# Exploring a nanobody's interface with the toxin CcdB

The target is CcdB from Alteromonadaceae, a member of a family of bacterial toxins. The binder is a nanobody, a single antibody domain whose framework carries the loops CDR1, CDR2 and CDR3. Its site on CcdB combines an exposed strand edge with nearby helices and loops, offering hydrophobic patches bordered by polar groups. Every structure and every mutational effect described here is computed, not measured.

Target sequence: MNQFDVYINPIAKGRVLYPYVCCLQSELLYGLSTRVVCFVTGDATVAFDKVSVPISINDTEFHLCMNVMATIESNRLSDLVCNVIDSRDGIVNAYDALLMGI

Starting nanobody: QVQLVETGGGLVQPGGSLRLSCTASGFTVGDDLMNWVRQAPGKGLEWLSRINPLTDTTKYADSVKGRFTISRDNAKNTLYLQMNSLQPDDTAVYFCARVSLFLLMPAEEIFSWGQGTQVTVSS

Backbone model:
Amino acid sequence: MNQFDVYINPIAKGRVLYPYVCCLQSELLYGLSTRVVCFVTGDATVAFDKVSVPISINDTEFHLCMNVMATIESNRLSDLVCNVIDSRDGIVNAYDALLMGI
Amino acid sequence: QVQLVETGGGLVQPGGSLRLSCTASGFTVGDDLMNWVRQAPGKGLEWLSRINPLTDTTKYADSVKGRFTISRDNAKNTLYLQMNSLQPDDTAVYFCARVSLFLLMPAEEIFSWGQGTQVTVSS
């Protein structure tokens, strides 16, 4: 389990619109039982400008939604799909937009 | 506590119309991403429509585009689905679904669904 790992969304009711989750939590805190995640959608129209990050999962474009951020037990994150470390700079910019503005 | 209650389902003939209502309590429909989803007999969940709380823009699945219209009334805390030109393939249980936009909630609390309302399109 690494930072920016992408999993199948373990919350069944959310998969219709958000098929995946991305772990945002720093590995420094992996001694804790919970993780901070955000939700990933294939629907660009639910992705809010500047706080969403385009990412690629198996050659398909998805949108990492920084404003749909939640906590989850780490044992719920089991179906690993990929890692989006290559999008780190975009993720940091979305954090800045969400919390700091411009 | 969050509740969503769908009403307005029923039996209708092909070509007919129905309006579904979803009355919410425990949250404000205007603050969250609101959706309609259906499940036909023996099939999986199909997302139909949503309304964006920030922009008031709407989106529809291709299967219902041009026939269904999502709207809301913030004063009544109610979401609507106007369904026109109904066909037998529209027979399903229809659910109102909420995605909370509050940051850092437990993931299990972000998604809320109503009990559903049955729509049957038959001659």

Residues are numbered sequentially along each chain, not by an antibody convention. In the starting model, CDR3 lies along the target strand, its backbone hydrogen bonding to that of target M69 and T71. Binder F111 nestles among target I11, K13, G14, Y18 and F39, while CDR2 meets target T45, V46 and F48. Each mutant is compared with its parent, the best design up to that point.

## M105V

The M105V mutant is predicted to bind worse than the parent. In CDR3, methionine and valine both make a backbone hydrogen bond to target T71. However, neighbouring binder L104 loses its backbone bond to target M69, and binder F111 loses contact with target K13. The substitution may therefore disturb how the loop lies against the strand, even though its own contact survives. M105 stays.

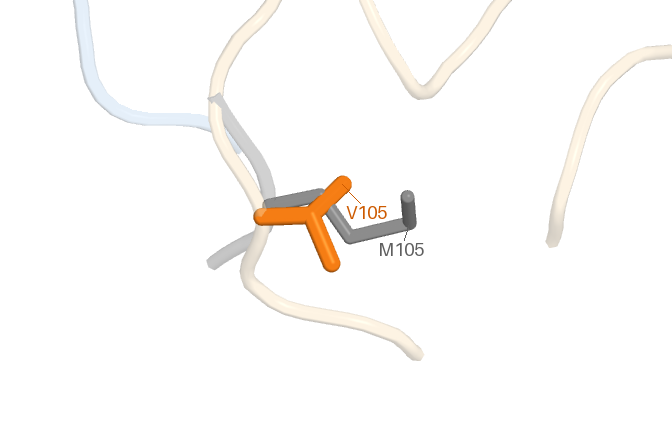
M105V, with the old side chain gray and the new one orange; target residues, blue in close-ups, are too distant to appear here. Throughout, dashed lines are the polar contacts of just the one model drawn; only those that persist from model to model count as bonds in the text.

## L54G and I110V

With L54G and I110V, the binder likely ranks above the parent. In CDR2, L54 rests against target F48, whereas glycine makes no lasting contact. In CDR3, shortening I110 to valine keeps target F39 but gives up target A70. Elsewhere, binder L104 gains contact with target T71, and binder L101 leaves target F48.

The contacts alone do not explain the gain. Smaller residues may let the loops settle more comfortably, but neither mutation is tested separately. Both are carried forward.

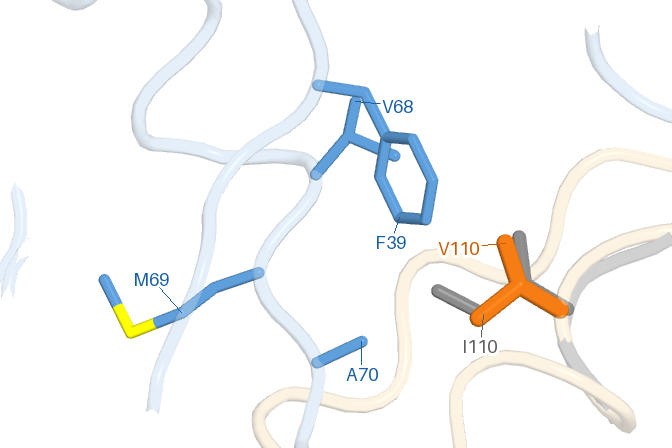
I110V beside target F39, V68, M69 and A70.

## L103I

The binder with L103I is a weaker predicted hit than the parent. Leucine at this CDR3 position reaches target N67 and L98, while isoleucine only grazes target M69. The two side chains are equal in size and similarly hydrophobic, but isoleucine branches nearer the backbone. Shape thus seems to matter on this patch, and L103 is kept.

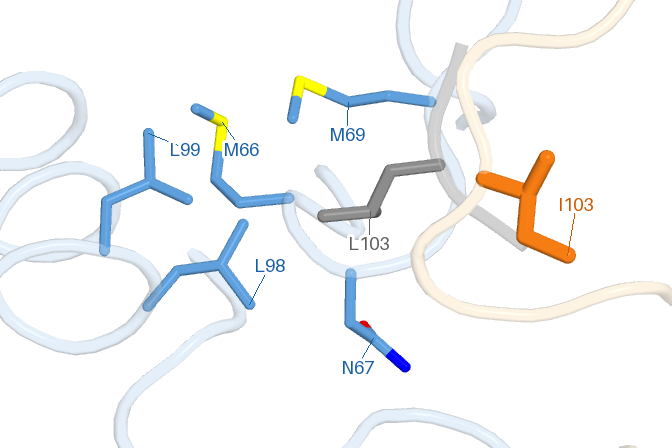
L103I among target M66, N67, M69, L98 and L99.

## R50P

For the R50P mutant, the modelled interface binds better. Arginine at this CDR2 position hydrogen bonds to the backbone of target T45 and touches target V46. Proline keeps only the V46 contact, but binder N52 takes over the bond to target T45, and binder L33 shifts from target F48 to V46.

A compact, nonpolar ring plausibly suits the target's valine better than a long, charged side chain does, especially when a neighbour can supply the hydrogen bond. R50P joins the parent.

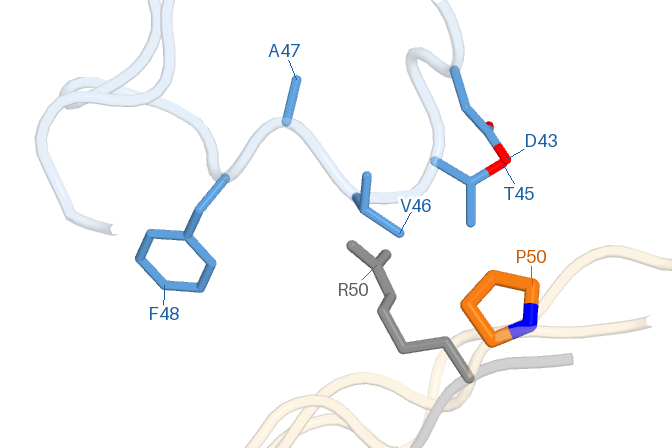
R50P with target D43, T45, V46, A47 and F48.

## A107I

With A107I, the binder is expected to rank below the parent. This CDR3 alanine sits against target I11 and I72 and forms a backbone hydrogen bond with target T71. Isoleucine retains all of that and adds target P10, F39 and A70.

Its neighbours pay a price: binder E108 loses target I11, and binder L103 trades target L98 for M69. The extra bulk may displace the rest of the loop, so a side chain that touches more need not improve the whole interface. A107 stays.

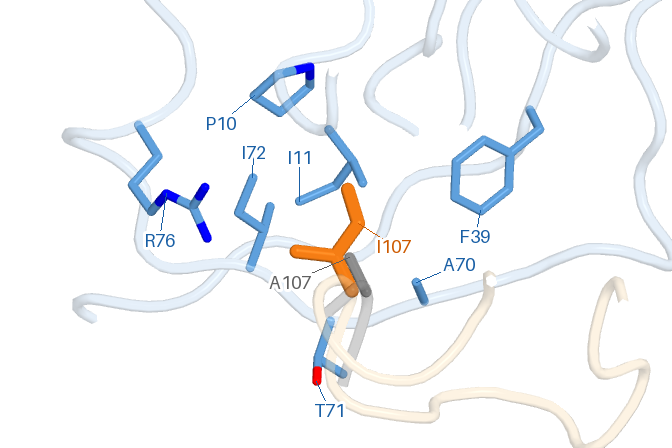
A107I surrounded by target P10, I11, F39, A70, T71, I72 and R76.

## P106T

P106T gives a far weaker predicted hit than the parent. Both proline and threonine merely brush target A70 and T71, yet the contacts earlier in CDR3 rearrange. Binder L103 loses target N67 and L98, binder L104 loses target V36, and binder F102 forms a new backbone bond with target N67.

Proline restricts backbone rotation, so its likely role is to hold the loop in a shape that presents both leucines to the target. P106 is retained.

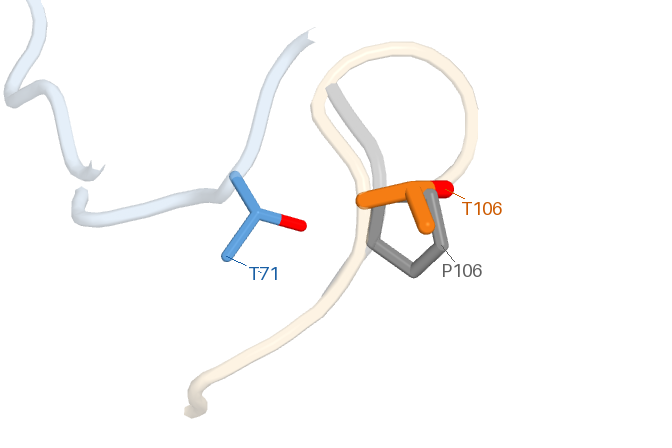
P106T next to target T71.

## E108D

The E108D mutant is predicted to bind about as well as the parent. Glutamate in CDR3 forms a salt bridge with target R76 and leans on target I11. Aspartate, shorter by a methylene group, preserves the bridge but no longer reaches I11. This suggests that the charge matters more than the length. With no clear gain, the parent keeps E108.

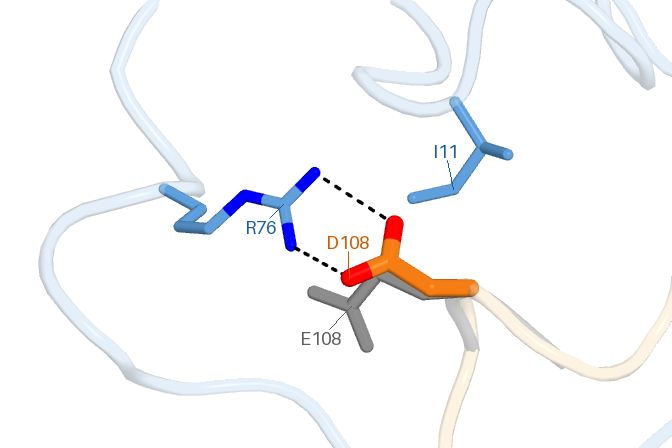
E108D with target I11 and R76.

## N52L and A107I

With N52L and A107I, the binder likely ranks far below the parent. In CDR2, leucine exchanges asparagine's hydrogen bond to the target T45 backbone for nonpolar contact with target V46 and F48. Binder I107 again reaches target P10, F39 and A70, while binder E108 loses target I11 and framework W113 loses its bond to the target K13 backbone.

The drop exceeds that for A107I alone, implying that N52L adds harm in this pairing, perhaps because a leucine side chain cannot hydrogen bond. Neither mutation is kept.

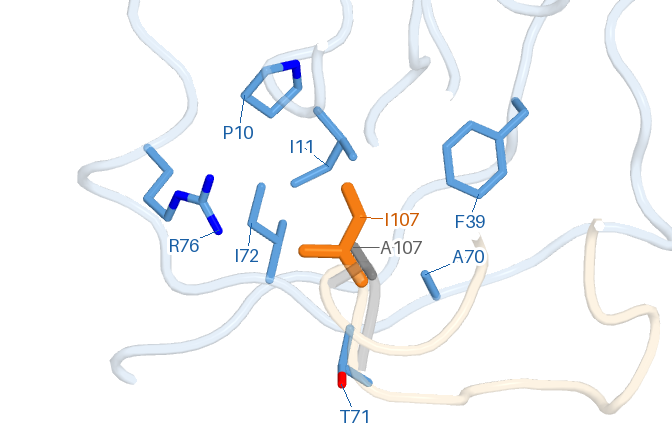
A107I in the N52L double mutant, near target P10, I11, F39, A70 and I72.

## F102R and A107I

The binder with F102R and A107I is predicted to be a hit comparable to the parent. CDR3 position 102 only skims target M69, whether it holds phenylalanine or arginine. Binder I107 makes its broader contacts, and binder L101 gains target F48. Meanwhile, binder E108 loses target I11, and target K13 loses its contact with binder F111 and its hydrogen bond with binder W113.

Since A107I alone is unfavorable, F102R appears to offset it, though the contacts do not show how. The parent is unchanged.

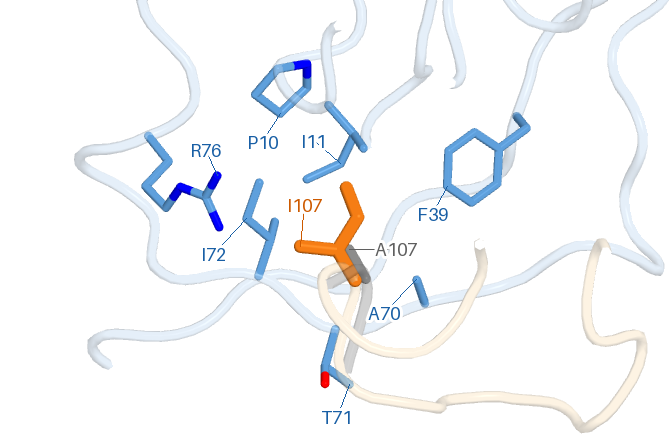
A107I in the F102R double mutant, near target P10, I11, F39, A70 and I72.

## T57S and A107I

For the mutant with T57S and A107I, the computed interface binds worse. Neither threonine nor serine at CDR2 position 57 holds a persistent contact with the target. Binder I107 spreads onto target P10, F39 and A70 as before, binder E108 loses target I11, and binder W113 loses its bond to target K13. The outcome resembles that of A107I alone, with no sign of compensation from T57S. Both are dropped.

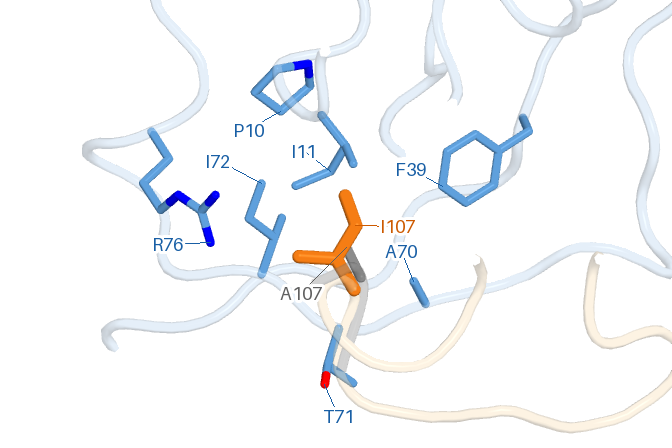
A107I in the T57S double mutant, near target P10, I11, F39, A70 and I72.

## E108V

With E108V, the binder is expected to rank below the parent. Valine cannot form glutamate's salt bridge and makes only glancing contact with target R76 and I11. Binder W113 also stops resting against target K13. Set beside the tolerated aspartate, this supports the inference that a negative charge facing target R76 is useful. E108 remains.

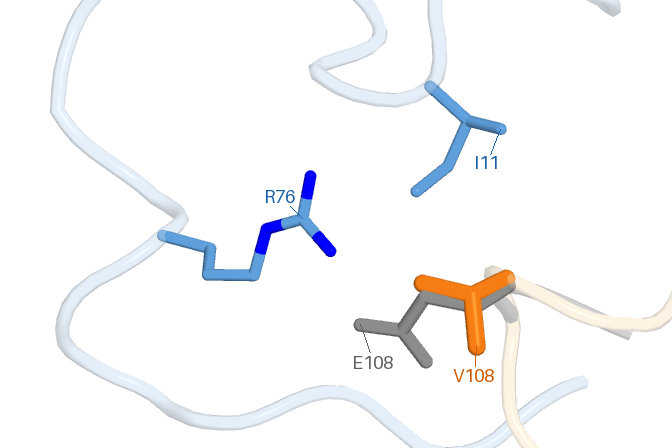
E108V beside target I11 and R76.

## P106N and E108Y

Together, P106N and E108Y give a far weaker predicted hit than the parent. Asparagine, like proline, has little contact with target A70 and T71. Tyrosine touches target I11 and R76 but replaces the salt bridge to R76 with a hydrogen bond. Binder W113 loses its bond to target K13.

Removing the proline and removing the charge have each been unfavorable in earlier mutants, so either or both could be responsible here. Neither mutation is carried forward.

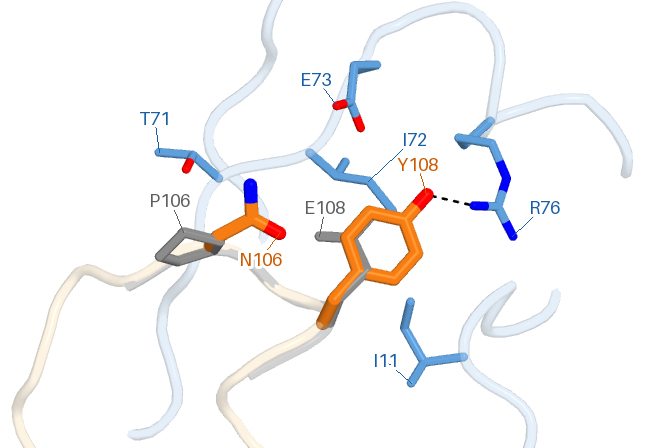
P106N and E108Y with target I11, T71, I72, E73 and R76.

## K59S

The K59S mutant is predicted to bind better than the parent. Lysine at this CDR2 position lies against target T45. Serine maintains that contact and adds a hydrogen bond to target D43.

Lysine might seem the natural partner for an aspartate, but it makes no salt bridge there in the model. The short hydroxyl side chain appears better placed, and it has less flexibility to lose on binding. K59S becomes part of the parent.

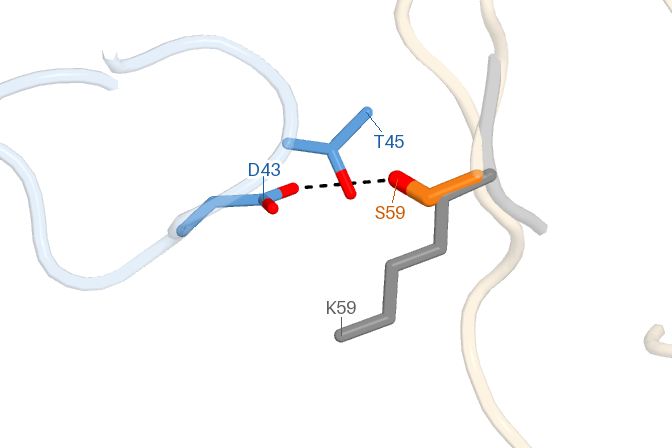
K59S with target D43 and T45.

## M105I

With M105I, the binder likely ranks alongside the parent. The backbone hydrogen bond to target T71 persists, and other contacts are unchanged. Isoleucine branches near the backbone just as valine does, so branching alone cannot explain the earlier M105V result. The larger side chain or the different parent might account for the contrast. M105 is kept.

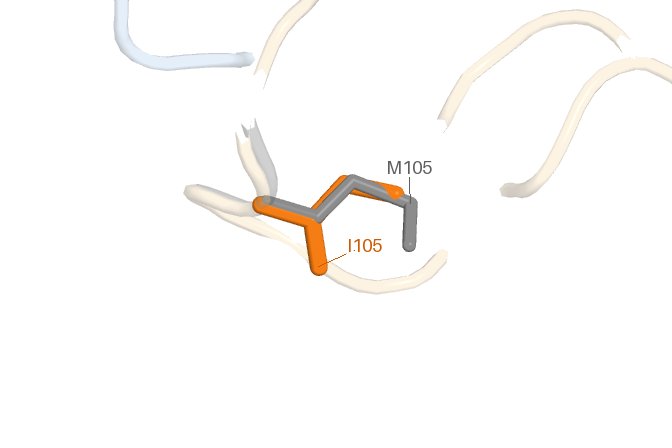
M105I, with no target residue near enough to be drawn.

## E108D in the parent carrying K59S

The binder with E108D is again a predicted hit comparable to its parent. Aspartate gives up the contact with target I11 and holds the salt bridge to target R76. Seeing this in a second background strengthens the case that either acidic residue serves. The parent retains glutamate.

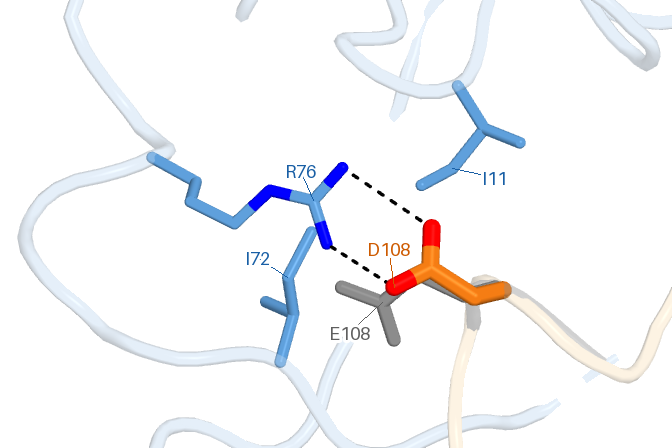
E108D near target I11, I72 and R76.

## M105I and A107I

For the mutant with M105I and A107I, the modelled interface binds worse. Both positions keep their backbone bonds to target T71, and binder I107 again adds target P10, F39 and A70. However, binder L45 loses target V16, binder E108 loses target I11, and binder W113 loses its bond to target K13. Because M105I alone is neutral in this parent, A107I is the likelier cause. Neither is adopted.

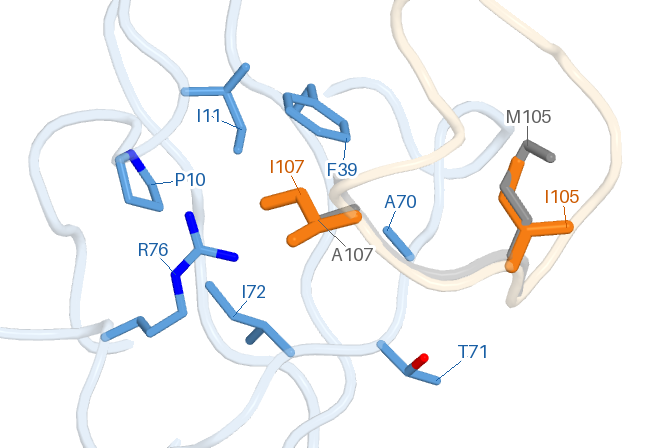
A107I and M105I with target P10, I11, F39, A70, T71, I72 and R76.

## A107D

With A107D, the binder is expected to rank far below the parent. Aspartate keeps alanine's contacts with target I11, T71 and I72, and even adds a salt bridge to target R76. Elsewhere, binder F102 replaces binder L103 against target N67, binder L45 loses target V16, and binder N52 loses target F48.

Placing a charge against hydrophobic isoleucines means stripping away some of its water. That cost, together with the rearranged loop, probably outweighs the new bridge. A107 stays.

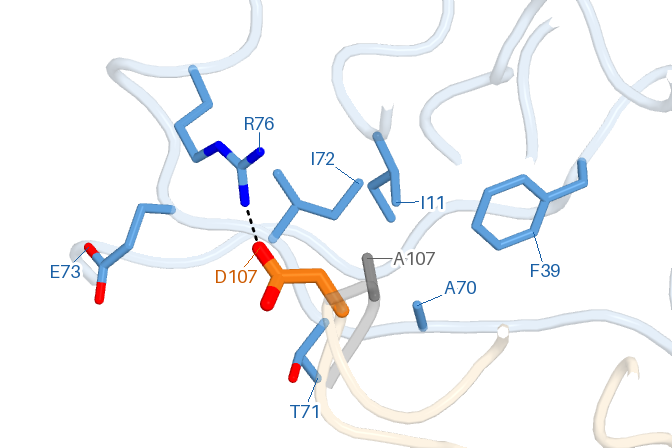
A107D among target I11, F39, A70, T71, I72, E73 and R76.

## The design with R50P, L54G, K59S and I110V

The best design overall carries R50P, L54G, K59S and I110V. It ranks far above the starting nanobody as a predicted binder, and its interface is modelled with confidence.

Final nanobody: QVQLVETGGGLVQPGGSLRLSCTASGFTVGDDLMNWVRQAPGKGLEWLSPINPGTDTTSYADSVKGRFTISRDNAKNTLYLQMNSLQPDDTAVYFCARVSLFLLMPAEEVFSWGQGTQVTVSS

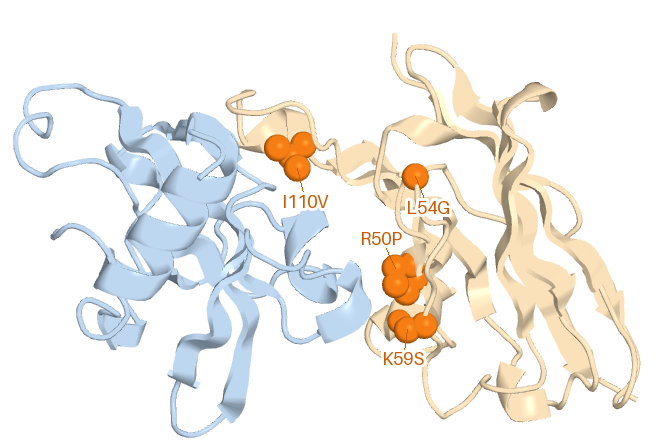
The final complex, with the target pale blue, the binder pale orange and the side chains that differ from the start as orange spheres.

## What CcdB wants from a binder

The predictions favor a CDR3 whose backbone at positions 104, 105 and 107 pairs with target M69 and T71. Around that pairing, they prefer leucine at binder position 103 to reach target N67 and L98, proline at 106, apparently to shape the loop, and a small, nonpolar alanine at 107. Binder position 105 accepts methionine or isoleucine, and 108 does best with an acidic residue facing target R76. Hydrophobic binder L104, V110 and F111 cover target V36, F39 and Y18, with framework L45, W47 and W113 along the target helix spanning K13 to L17. Of these binder positions, only 110 is varied.

In CDR2, the predictions favor compact residues: proline at 50 against target V46, asparagine at 52 bonding to the target T45 backbone, and serine at 59 bonding to target D43. Binder G54 and V110 are supported only as a pair.

The changes to avoid in the binder are replacing P106, putting aspartate at 107, and putting isoleucine at 103 or valine at 105 or 108. Isoleucine at 107 is unfavorable except alongside F102R, and leucine at 52 appears to deepen its cost. Against this target, an added contact is most promising when it leaves the rest of the predicted interface in place.